Our target is a DUF86 domain-containing protein from the Methanosarcinales, or possibly one domain of it. The site is a largely helical surface, where parts of the chain near its two ends lie side by side and present hydrophobic side chains bordered by charged ones.

Here is the target: MTQKDRYLSKFERFIREEEFILTHRIEDEVTERALLYALEVAIEISMDIIAMKIRDMGLKVEDDATNIERITREGILSTSEADFLRQMNGVRNFIVHRYNHLDMDIINEALSRIDELKGIIVKIAEY

And here is the starting design, an 86-residue minibinder: SEEEEEEAEEEFRSQMSRLRKLIRRYAGKETGYRDAFLALVKIMMKDSDELTESQKKFLRDLEAKLQKLKRREERRLRRRRRRRRR

Co-folded model of the target and the binder:
Amino acid sequence: MTQKDRYLSKFERFIREEEFILTHRIEDEVTERALLYALEVAIEISMDIIAMKIRDMGLKVEDDATNIERITREGILSTSEADFLRQMNGVRNFIVHRYNHLDMDIINEALSRIDELKGIIVKIAEY
Amino acid sequence: SEEEEEEAEEEFRSQMSRLRKLIRRYAGKETGYRDAFLALVKIMMKDSDELTESQKKFLRDLEAKLQKLKRREERRLRRRRRRRRR
């Protein structure tokens, strides 16, 4: 399996989850669970793409926070783009841990910004 | 080796089949999915030393088609915005 096939698989899955996010909204427990899952997967794919790019550049792949910092130092992302990625990764971690009650304002904001996330991973992959 | 060349060609055709199906599925959507497809084409072209001339031509033709579709959609969006303002 080549590196090109890995990016194809990641983008295929991201686009599928993004389409679901853009065509649904939280209306009940079923849609809530589905949209939380779609958001979690899309963010996880974004972190995978960052790690893949770092590896393509011959750099050491580490944890998500370190990888975001490293790709920013390489000049691929602006500081505001890096801050956005940290915020989205924080949302994923919040969903995974399910601390007490999810803050639905934070979740809905992240869902509304999914196309911005897509633009950033496209920018990273192209570099 | 002859086996390695044949395996690489089959993998390329498999990847192109998958990409073409994905492009067709999202044809007509107004989101920026064409940017993602263009990124994938660029990634595939970066290993040009491993691509045959036929494969390079195929990717360049696909890139040109995606760029044409992207520009056409951008013109449609601009016309839509002008009509709303009038």
């Amino acid at each position: 399996m080549t590196q090109k096939d890995r990016y194809l698989s990641k983008f295929e899955r991201f686009i599928r989850e993004e389409e679901f996010i853009l065509t649904h909204r939280i209306e009940d427990e079923v849609t809530e669970r589905a949209l939380l899952y779609a958001l979690e997967v899309a963010i996880e794919i974004s972190m995978d793409i960052i790690a893949m790019k770092i590896r393509d550049m011959g750099l050491k792949v580490e944890d998500d926070a370190t990888n975001i910092e490293r790709i920013t130092r390489e000049g691929i992302l602006s500081t505001s783009e890096a801050d956005f990625l940290r915020q989205m990764n924080g949302v994923r971690n919040f969903i995974v841990h399910r601390y007490n009650h999810l803050d639905m304002d934070i979740i809905n904001e992240a869902l509304s910004r999914i196309d911005e996330l897509k633009g950033i991973i496209v920018k990273i992959a192209e570099y | 080796s002859e086996e390695e060349e044949e395996e690489a060609e089959e993998e390329f055709r498999s990847q192109m089949s998958r990409l073409r199906k994905l492009i067709r599925r999202y044809a007509g959507k107004e989101t920026g999915y064409r940017d993602a497809f263009l990124a994938l084409v660029k990634i595939m072209m970066k290993d040009s030393d491993e691509l045959t001339e036929s494969q390079k031509k195929f990717l360049r033709d696909l890139e040109a088609k995606l760029q044409k579709l992207k520009r056409r959609e951008e013109r449609r969006l601009r016309r839509r915005r002008r009509r709303r303002r009038r």

The binder meets the site mainly through its first and second helices. Every structure and binding outcome here is a computed prediction, with no measured affinity behind it. Each variant is made from the working design, the best so far, and compared with it. Replacements are always in the binder, and I call the other chain's residues target residues.

We begin with Tyr26Trp, in the first helix. The tyrosine rests against target Ile15 and Glu19 and hydrogen-bonds to that glutamate. Predicted binding is impaired, so tyrosine stays. Tryptophan keeps both neighbours and reaches target Arg16, but the hydrogen bond is gone. The extra ring surface may not make up for the hydroxyl in this setting.

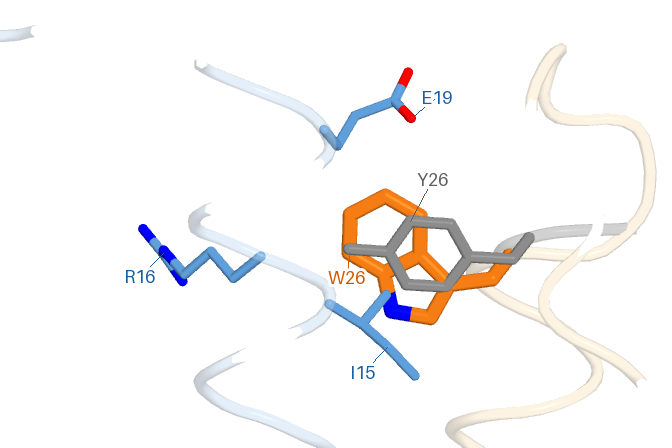
Tyr26Trp beside target Ile15, Arg16 and Glu19, with the old side chain gray, the new one orange and target residues blue, as in all the close-ups. Throughout, dashed lines are the polar contacts of just the one model drawn; a bond that most other predictions lack is treated as absent in the text.

Next is Ala36Ile, in the second helix, where the alanine touches only target Phe11. This variant is predicted to bind more strongly, and it becomes the working design. Isoleucine still meets target Phe11 and extends to Ile15, Lys118 and Val122. It probably fills hydrophobic space that a methyl group leaves empty, bridging the two segments of the site.

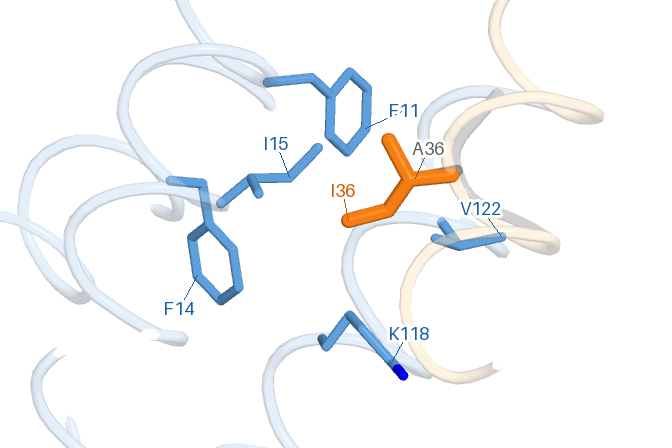
Ala36Ile among target Phe11, Phe14, Ile15, Lys118 and Val122.

Now we pair Tyr33Trp with Ile43Leu. Tyr33 lies against target Ile15 and hydrogen-bonds to the backbone of target Glu19, while Ile43 touches target Lys4, Tyr7 and Ala125. The predicted change in binding is a large decrease, and neither is kept. Tryptophan finds no lasting contact, and leucine retains only target Tyr7. Both shapes seem to fit less well, though we cannot divide the blame.

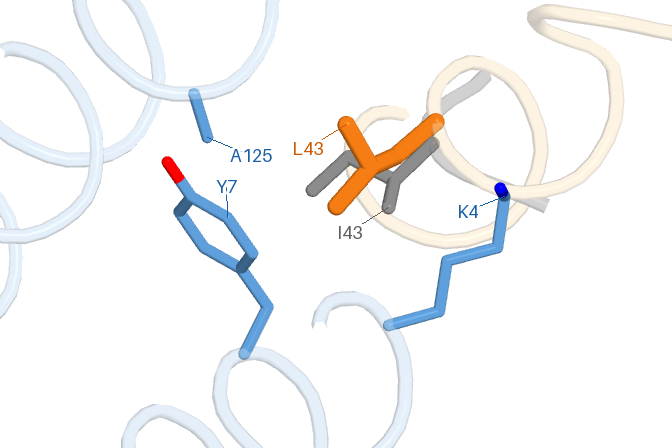
Ile43Leu with target Lys4, Tyr7 and Ala125.

Consider Tyr26Glu with Ile36Leu. Tyr26 sits against target Ile15 and Glu19, and Ile36 among target Phe11, Ile15, Lys118 and Val122. Compared with the working design, this variant shows a loss of predicted affinity and is set aside. Leucine keeps the same neighbours, while the new glutamate brings a negative charge close to target Glu19. Repulsion is a plausible cause, but leucine's different branching could also contribute.

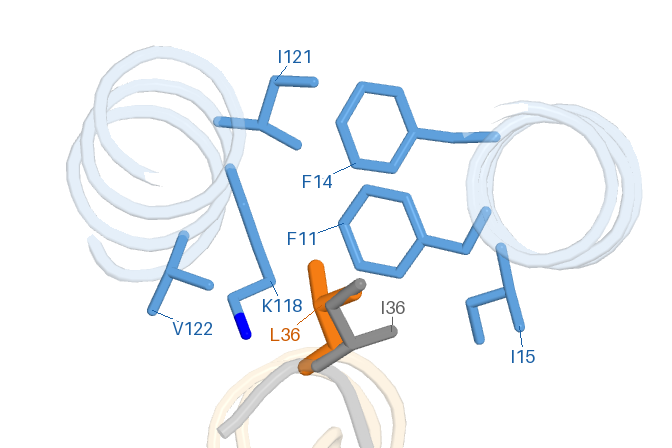
Ile36Leu among target Phe11, Phe14, Ile15, Lys118, Ile121 and Val122.

At the end of the second helix we try Met44Leu. The methionine's backbone hydrogen-bonds to target Lys4. With this replacement the binder is expected to bind worse, so methionine remains. Leucine touches the lysine without that bond, and binder Gln15 loses its hydrogen bond to target Thr2. A small shift at this edge of the site may be responsible.

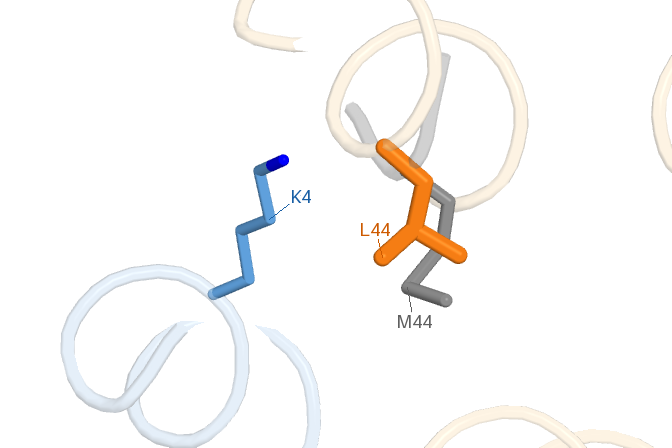
Met44Leu next to target Lys4.

Phe37Tyr and Leu40Ile come together. Phe37 contacts target Ile15, and Leu40 lies across target Tyr7, Leu8 and Phe11. Against the working design, the prediction is far weaker, and we keep neither. The variant cannot be placed reliably on the target, so there are no new contacts to read. An added hydroxyl or a branch nearer the backbone could each disturb close hydrophobic packing.

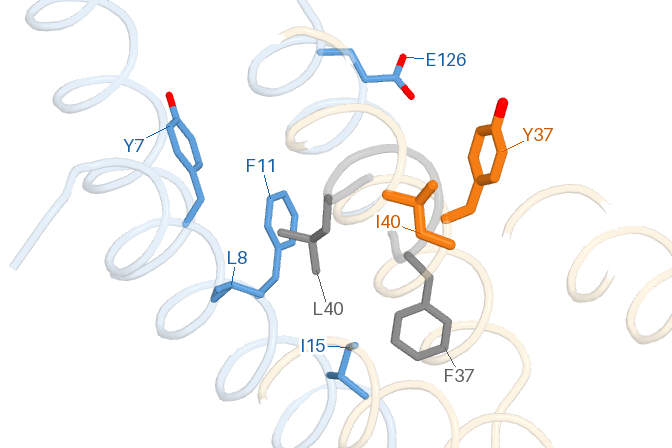
Phe37Tyr and Leu40Ile, laid onto the earlier design's pose, with target Tyr7, Leu8, Phe11, Ile15 and Glu126.

We turn to Glu30Arg with Ile43Val. Glu30, in the loop between the helices, has no regular partner on the target; Ile43 meets target Lys4, Tyr7 and Ala125. Predicted binding is improved, and both replacements enter the working design. Arginine forms a salt bridge with target Glu19 and touches target Leu22, while valine keeps the isoleucine's neighbours. Reversing the charge near an acidic patch is an appealing explanation, though this pair does not isolate it.

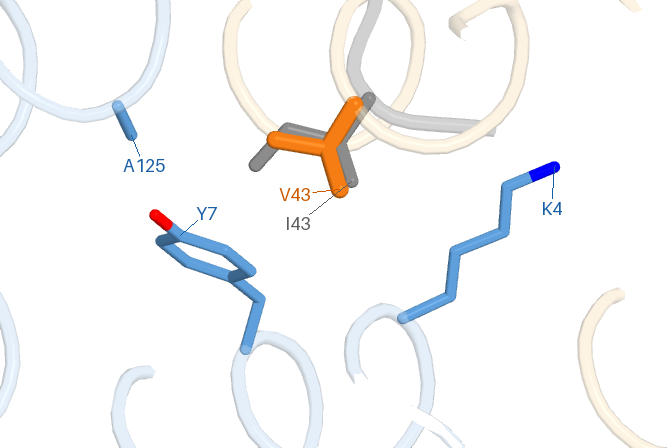
Ile43Val with target Lys4, Tyr7 and Ala125.

Then come Leu19Gly and Tyr33Leu. Binder Leu19 touches target Leu8. Tyr33 now lies along target Ile15, Glu18 and Glu19, hydrogen-bonding to both the backbone and side chain of the last. This binder is predicted to bind far more weakly, and is dropped. No dependable bound arrangement emerges. Glycine removes a hydrophobic side chain and tends to loosen helices, while leucine lacks tyrosine's ring and hydroxyl; either could be costly.

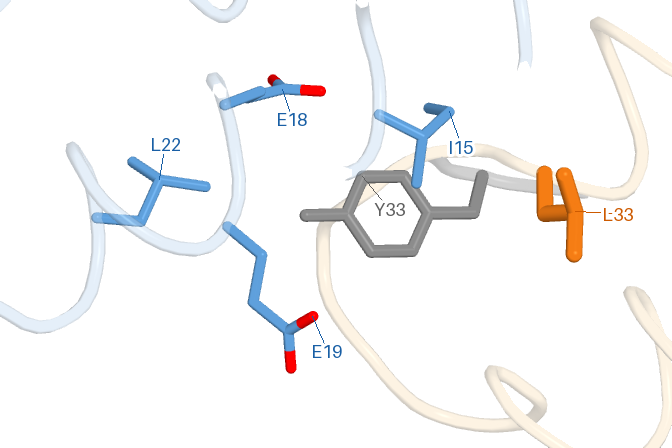
Tyr33Leu with target Ile15, Glu18, Glu19 and Leu22.

Lys29Glu and Asp35Thr both alter charges. Lys29 forms a salt bridge with target Glu19, and Asp35 forms one with target Lys118. The computed change in binding is a decrease, so the original residues stay. The glutamate has no stable partner, threonine only grazes target Val122 and Glu126, and binder Arg30 loses its salt bridge too. Poorer charge matching is the likely reason.

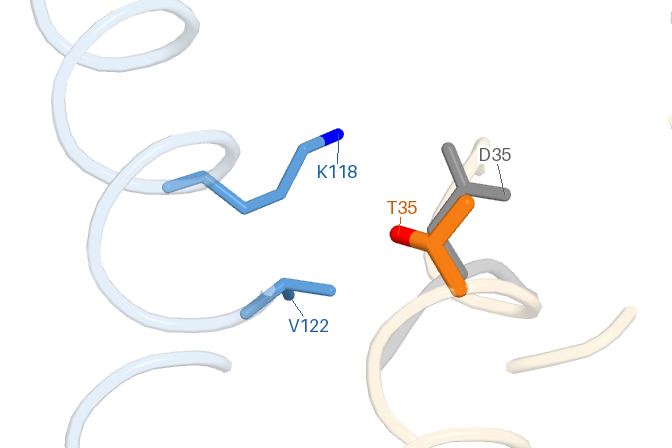
Asp35Thr near target Lys118 and Val122.

Leu40Asn changes just the residue covering target Tyr7, Leu8 and Phe11. Relative to the working design, it shows a large loss of predicted affinity, and leucine is retained. Asparagine still touches target Leu8 and Phe11 and hydrogen-bonds to the Leu8 backbone, but loses Tyr7. Burying an amide means stripping away its water, a cost that the new bond probably fails to repay on this hydrophobic surface.

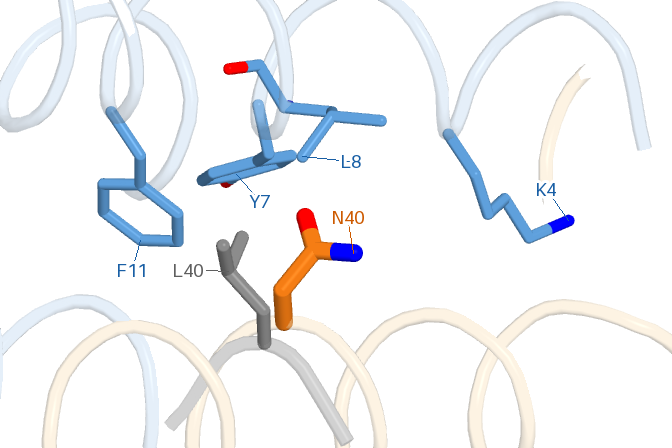
Leu40Asn with target Lys4, Tyr7, Leu8 and Phe11.

Now take Leu22Lys and Ala39Arg. Binder Leu22 leans on target Glu12, and Ala39 on target Val122 and Glu126. If both are made, the binder is expected to bind far worse, so we leave them behind. Its position on the target becomes uncertain. Positive charges near glutamates sound attractive, but lysine may spoil hydrophobic packing, and arginine may not fit where alanine does.

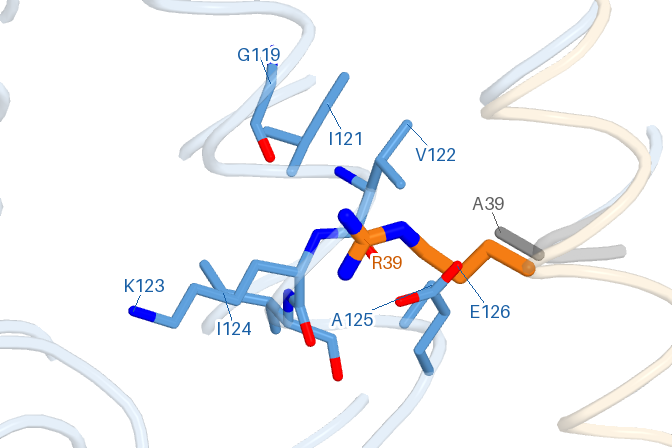
Ala39Arg, laid onto the earlier design's pose, beside target residues including Val122, Ala125 and Glu126.

The next variant combines Glu11Ile and Arg30His. Glu11 sits near the like charge of target Asp5; Arg30 pairs with target Glu19 and touches target Leu22. Set against the working design, it is predicted to be stronger, and both replacements are carried forward. Isoleucine merely brushes target Thr2. Histidine keeps target Leu22 and trades the salt bridge for contact and a hydrogen bond with target Asp115. Relief of repulsion, the new loop contact, or both may account for the gain.

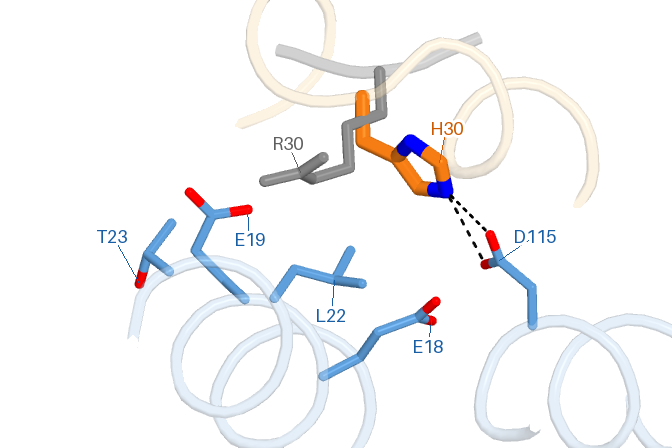
Arg30His with target Glu18, Glu19, Leu22, Thr23 and Asp115.

We revisit Tyr26Trp in this background, where the tyrosine touches target Ile15 and Glu19 without a hydrogen bond. Predicted binding is essentially preserved, and we stay with tyrosine. Tryptophan again adds target Arg16, while binder Leu22, Lys29 and His30 each give up some contact. With no tyrosine hydrogen bond to lose this time, the exchange may simply be more even.

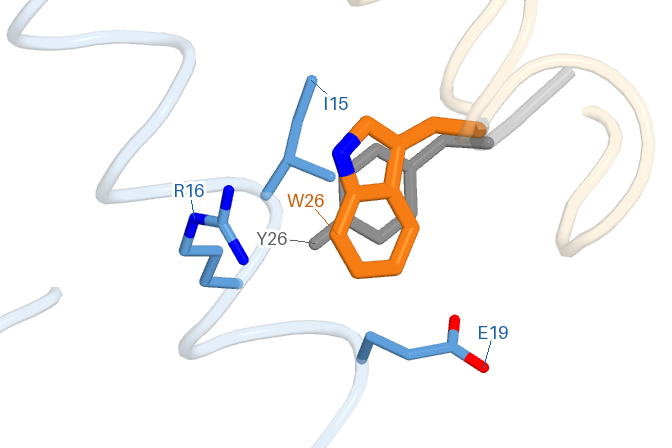
Tyr26Trp beside target Ile15, Arg16 and Glu19.

Thr31Val comes with Lys46Gly. Thr31 makes no persistent target contact. Lys46, just past the second helix, hydrogen-bonds to target Lys4 and the backbone of target Ala125 and Tyr127, although it lies near the like charge of target Lys53. The variant is predicted to bind more weakly and is not adopted. Neither new residue engages the target, and binder Gly32 loses its backbone bond to target Lys118. The lysine's bonds may outweigh its repulsion, though valine could share the blame.

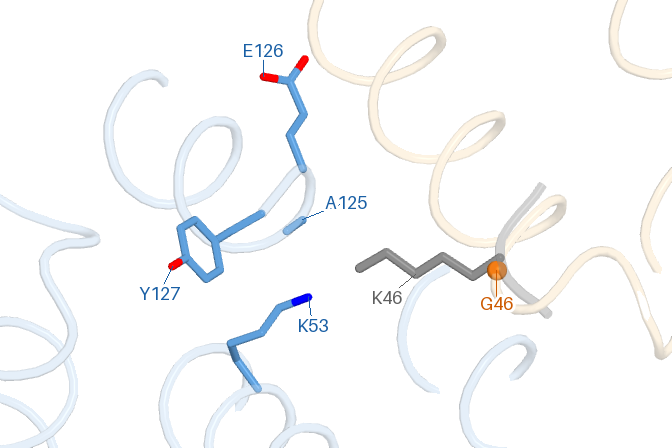
Lys46Gly near target Lys53, Ala125, Glu126 and Tyr127.

Val43Met acts alone, at the position touching target Lys4, Tyr7 and Ala125. Here the predicted change is a large decrease in binding, and valine stays. Methionine has the same neighbours, yet farther along the helix both Gly32 and Asp35 lose their bonds to target Lys118. Perhaps the longer side chain cannot fit without shifting the whole helix.

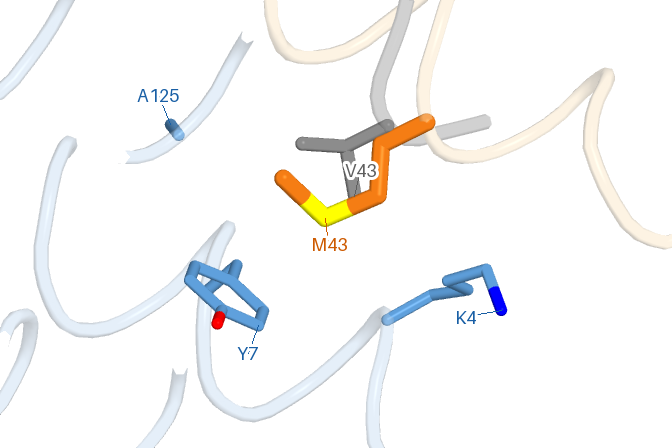
Val43Met with target Lys4, Tyr7 and Ala125.

Back in the first helix, we try Arg18Lys with Leu19Ala. Arg18 forms salt bridges with target Asp5 and Glu12 and hydrogen-bonds to target Ser9; both it and Leu19 touch target Leu8. Compared with the working design, predicted affinity falls sharply, and both are discarded. The modelling gives no trustworthy complex. Lysine keeps the charge but lacks arginine's broad hydrogen-bonding head, and alanine offers less hydrophobic surface, so either may matter.

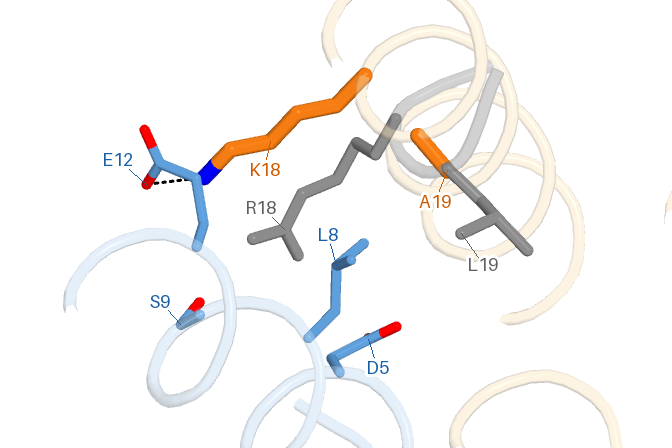
Arg18Lys and Leu19Ala with target Asp5, Leu8, Ser9 and Glu12.

Here we combine His30Arg and Met44Leu. His30 touches target Leu22 and Asp115, hydrogen-bonding to the latter, while Met44 touches target Lys4 and bonds to it through its backbone. With these replacements the binder is expected to bind worse, so the working design stands. Arginine recovers the salt bridge to target Glu19 but gives up Asp115, and leucine loses the backbone bond. Either loss could explain the result.

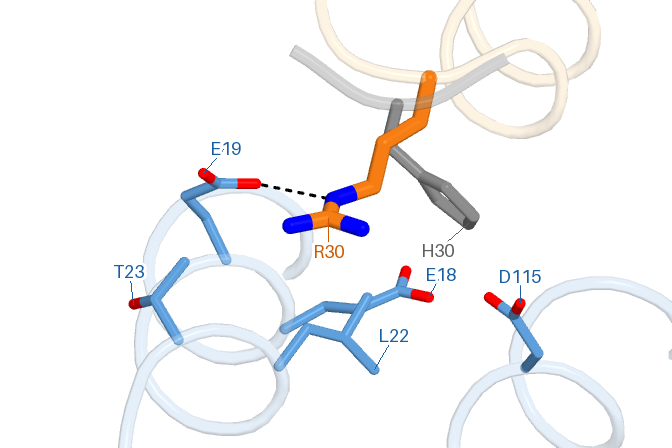
His30Arg with target Glu18, Glu19, Leu22, Thr23 and Asp115.

Val43Ile restores the starting residue where valine meets target Lys4, Tyr7 and Ala125. The variant and the working design are about equivalent in predicted binding, and valine is kept. Isoleucine holds target Lys4 and Tyr7 but not Ala125. Both side chains branch close to the backbone, which may suit this spot. The tie also suggests that Arg30 supplied the gain when it arrived with valine, although the background has since changed.

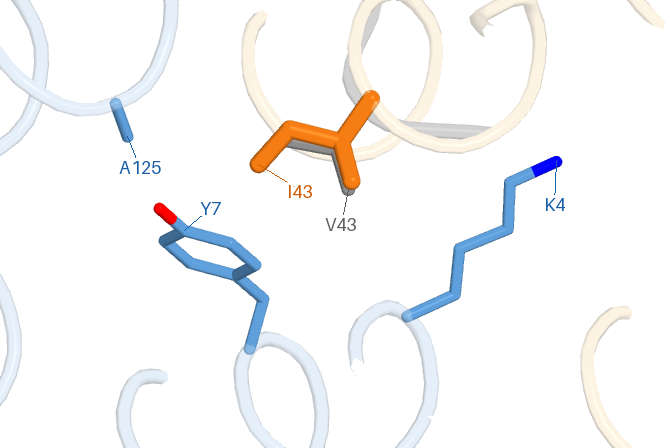
Val43Ile with target Lys4, Tyr7 and Ala125.

We also return to Met44Leu alone, with the methionine touching target Lys4 and bonding to it through the backbone. Predicted binding is roughly preserved, and methionine stays. This time leucine keeps both interactions, whereas in the variants that fared worse it lacked the bond. The bond may therefore matter more than the side chain. This also points toward His30Arg as the trouble in the earlier pair.

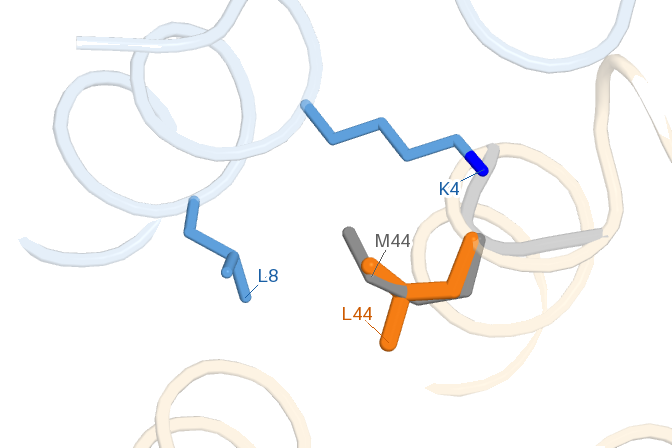
Met44Leu with target Lys4 and Leu8.

The best design overall thus carries Glu11Ile, Glu30His, Ala36Ile and Ile43Val. It is predicted to bind far better than the start, with a confidently modelled interface.

Its sequence is: SEEEEEEAEEIFRSQMSRLRKLIRRYAGKHTGYRDIFLALVKVMMKDSDELTESQKKFLRDLEAKLQKLKRREERRLRRRRRRRRR

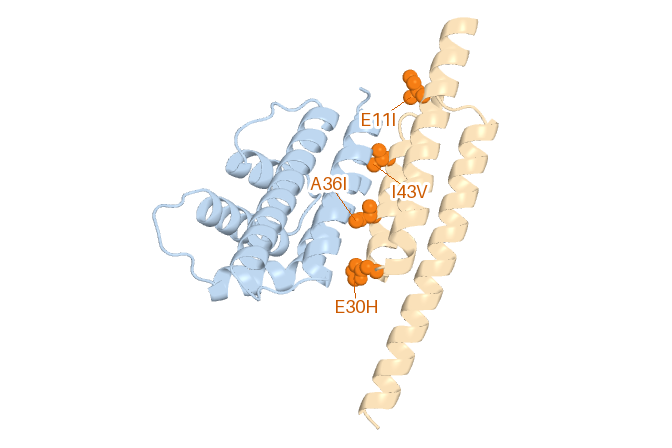
The whole final complex, with the target pale blue, the binder pale orange and side chains that differ from the start as orange spheres.

So what does this target want? The predictions favor a hydrophobic centre on the binder's second helix: isoleucine at 36, bridging target Phe11, Ile15 and Val122, and leucine at 40, over target Tyr7, Leu8 and Phe11. Position 43 suits valine or isoleucine. Position 26 suits an aromatic ring, with no advantage to tryptophan over tyrosine. Binder Leu19, Leu22, Tyr33, Phe37 and Ala39 look worth keeping, though they were changed only in pairs.

Around that centre, the predictions favor matched polar partners: Arg18 facing target Asp5 and Glu12, His30 reaching target Asp115, Asp35 paired with target Lys118, and Met44 and Lys46 securing the edge near target Lys4 and the target's C-terminus. Much of this also rests on paired replacements.

They argue most directly against a polar amide at 40 and a long methionine at 43. More tentatively, they disfavor acidic residues near target Asp5 and Glu19, glycine in place of a contacting side chain, and long charged residues at snug hydrophobic positions.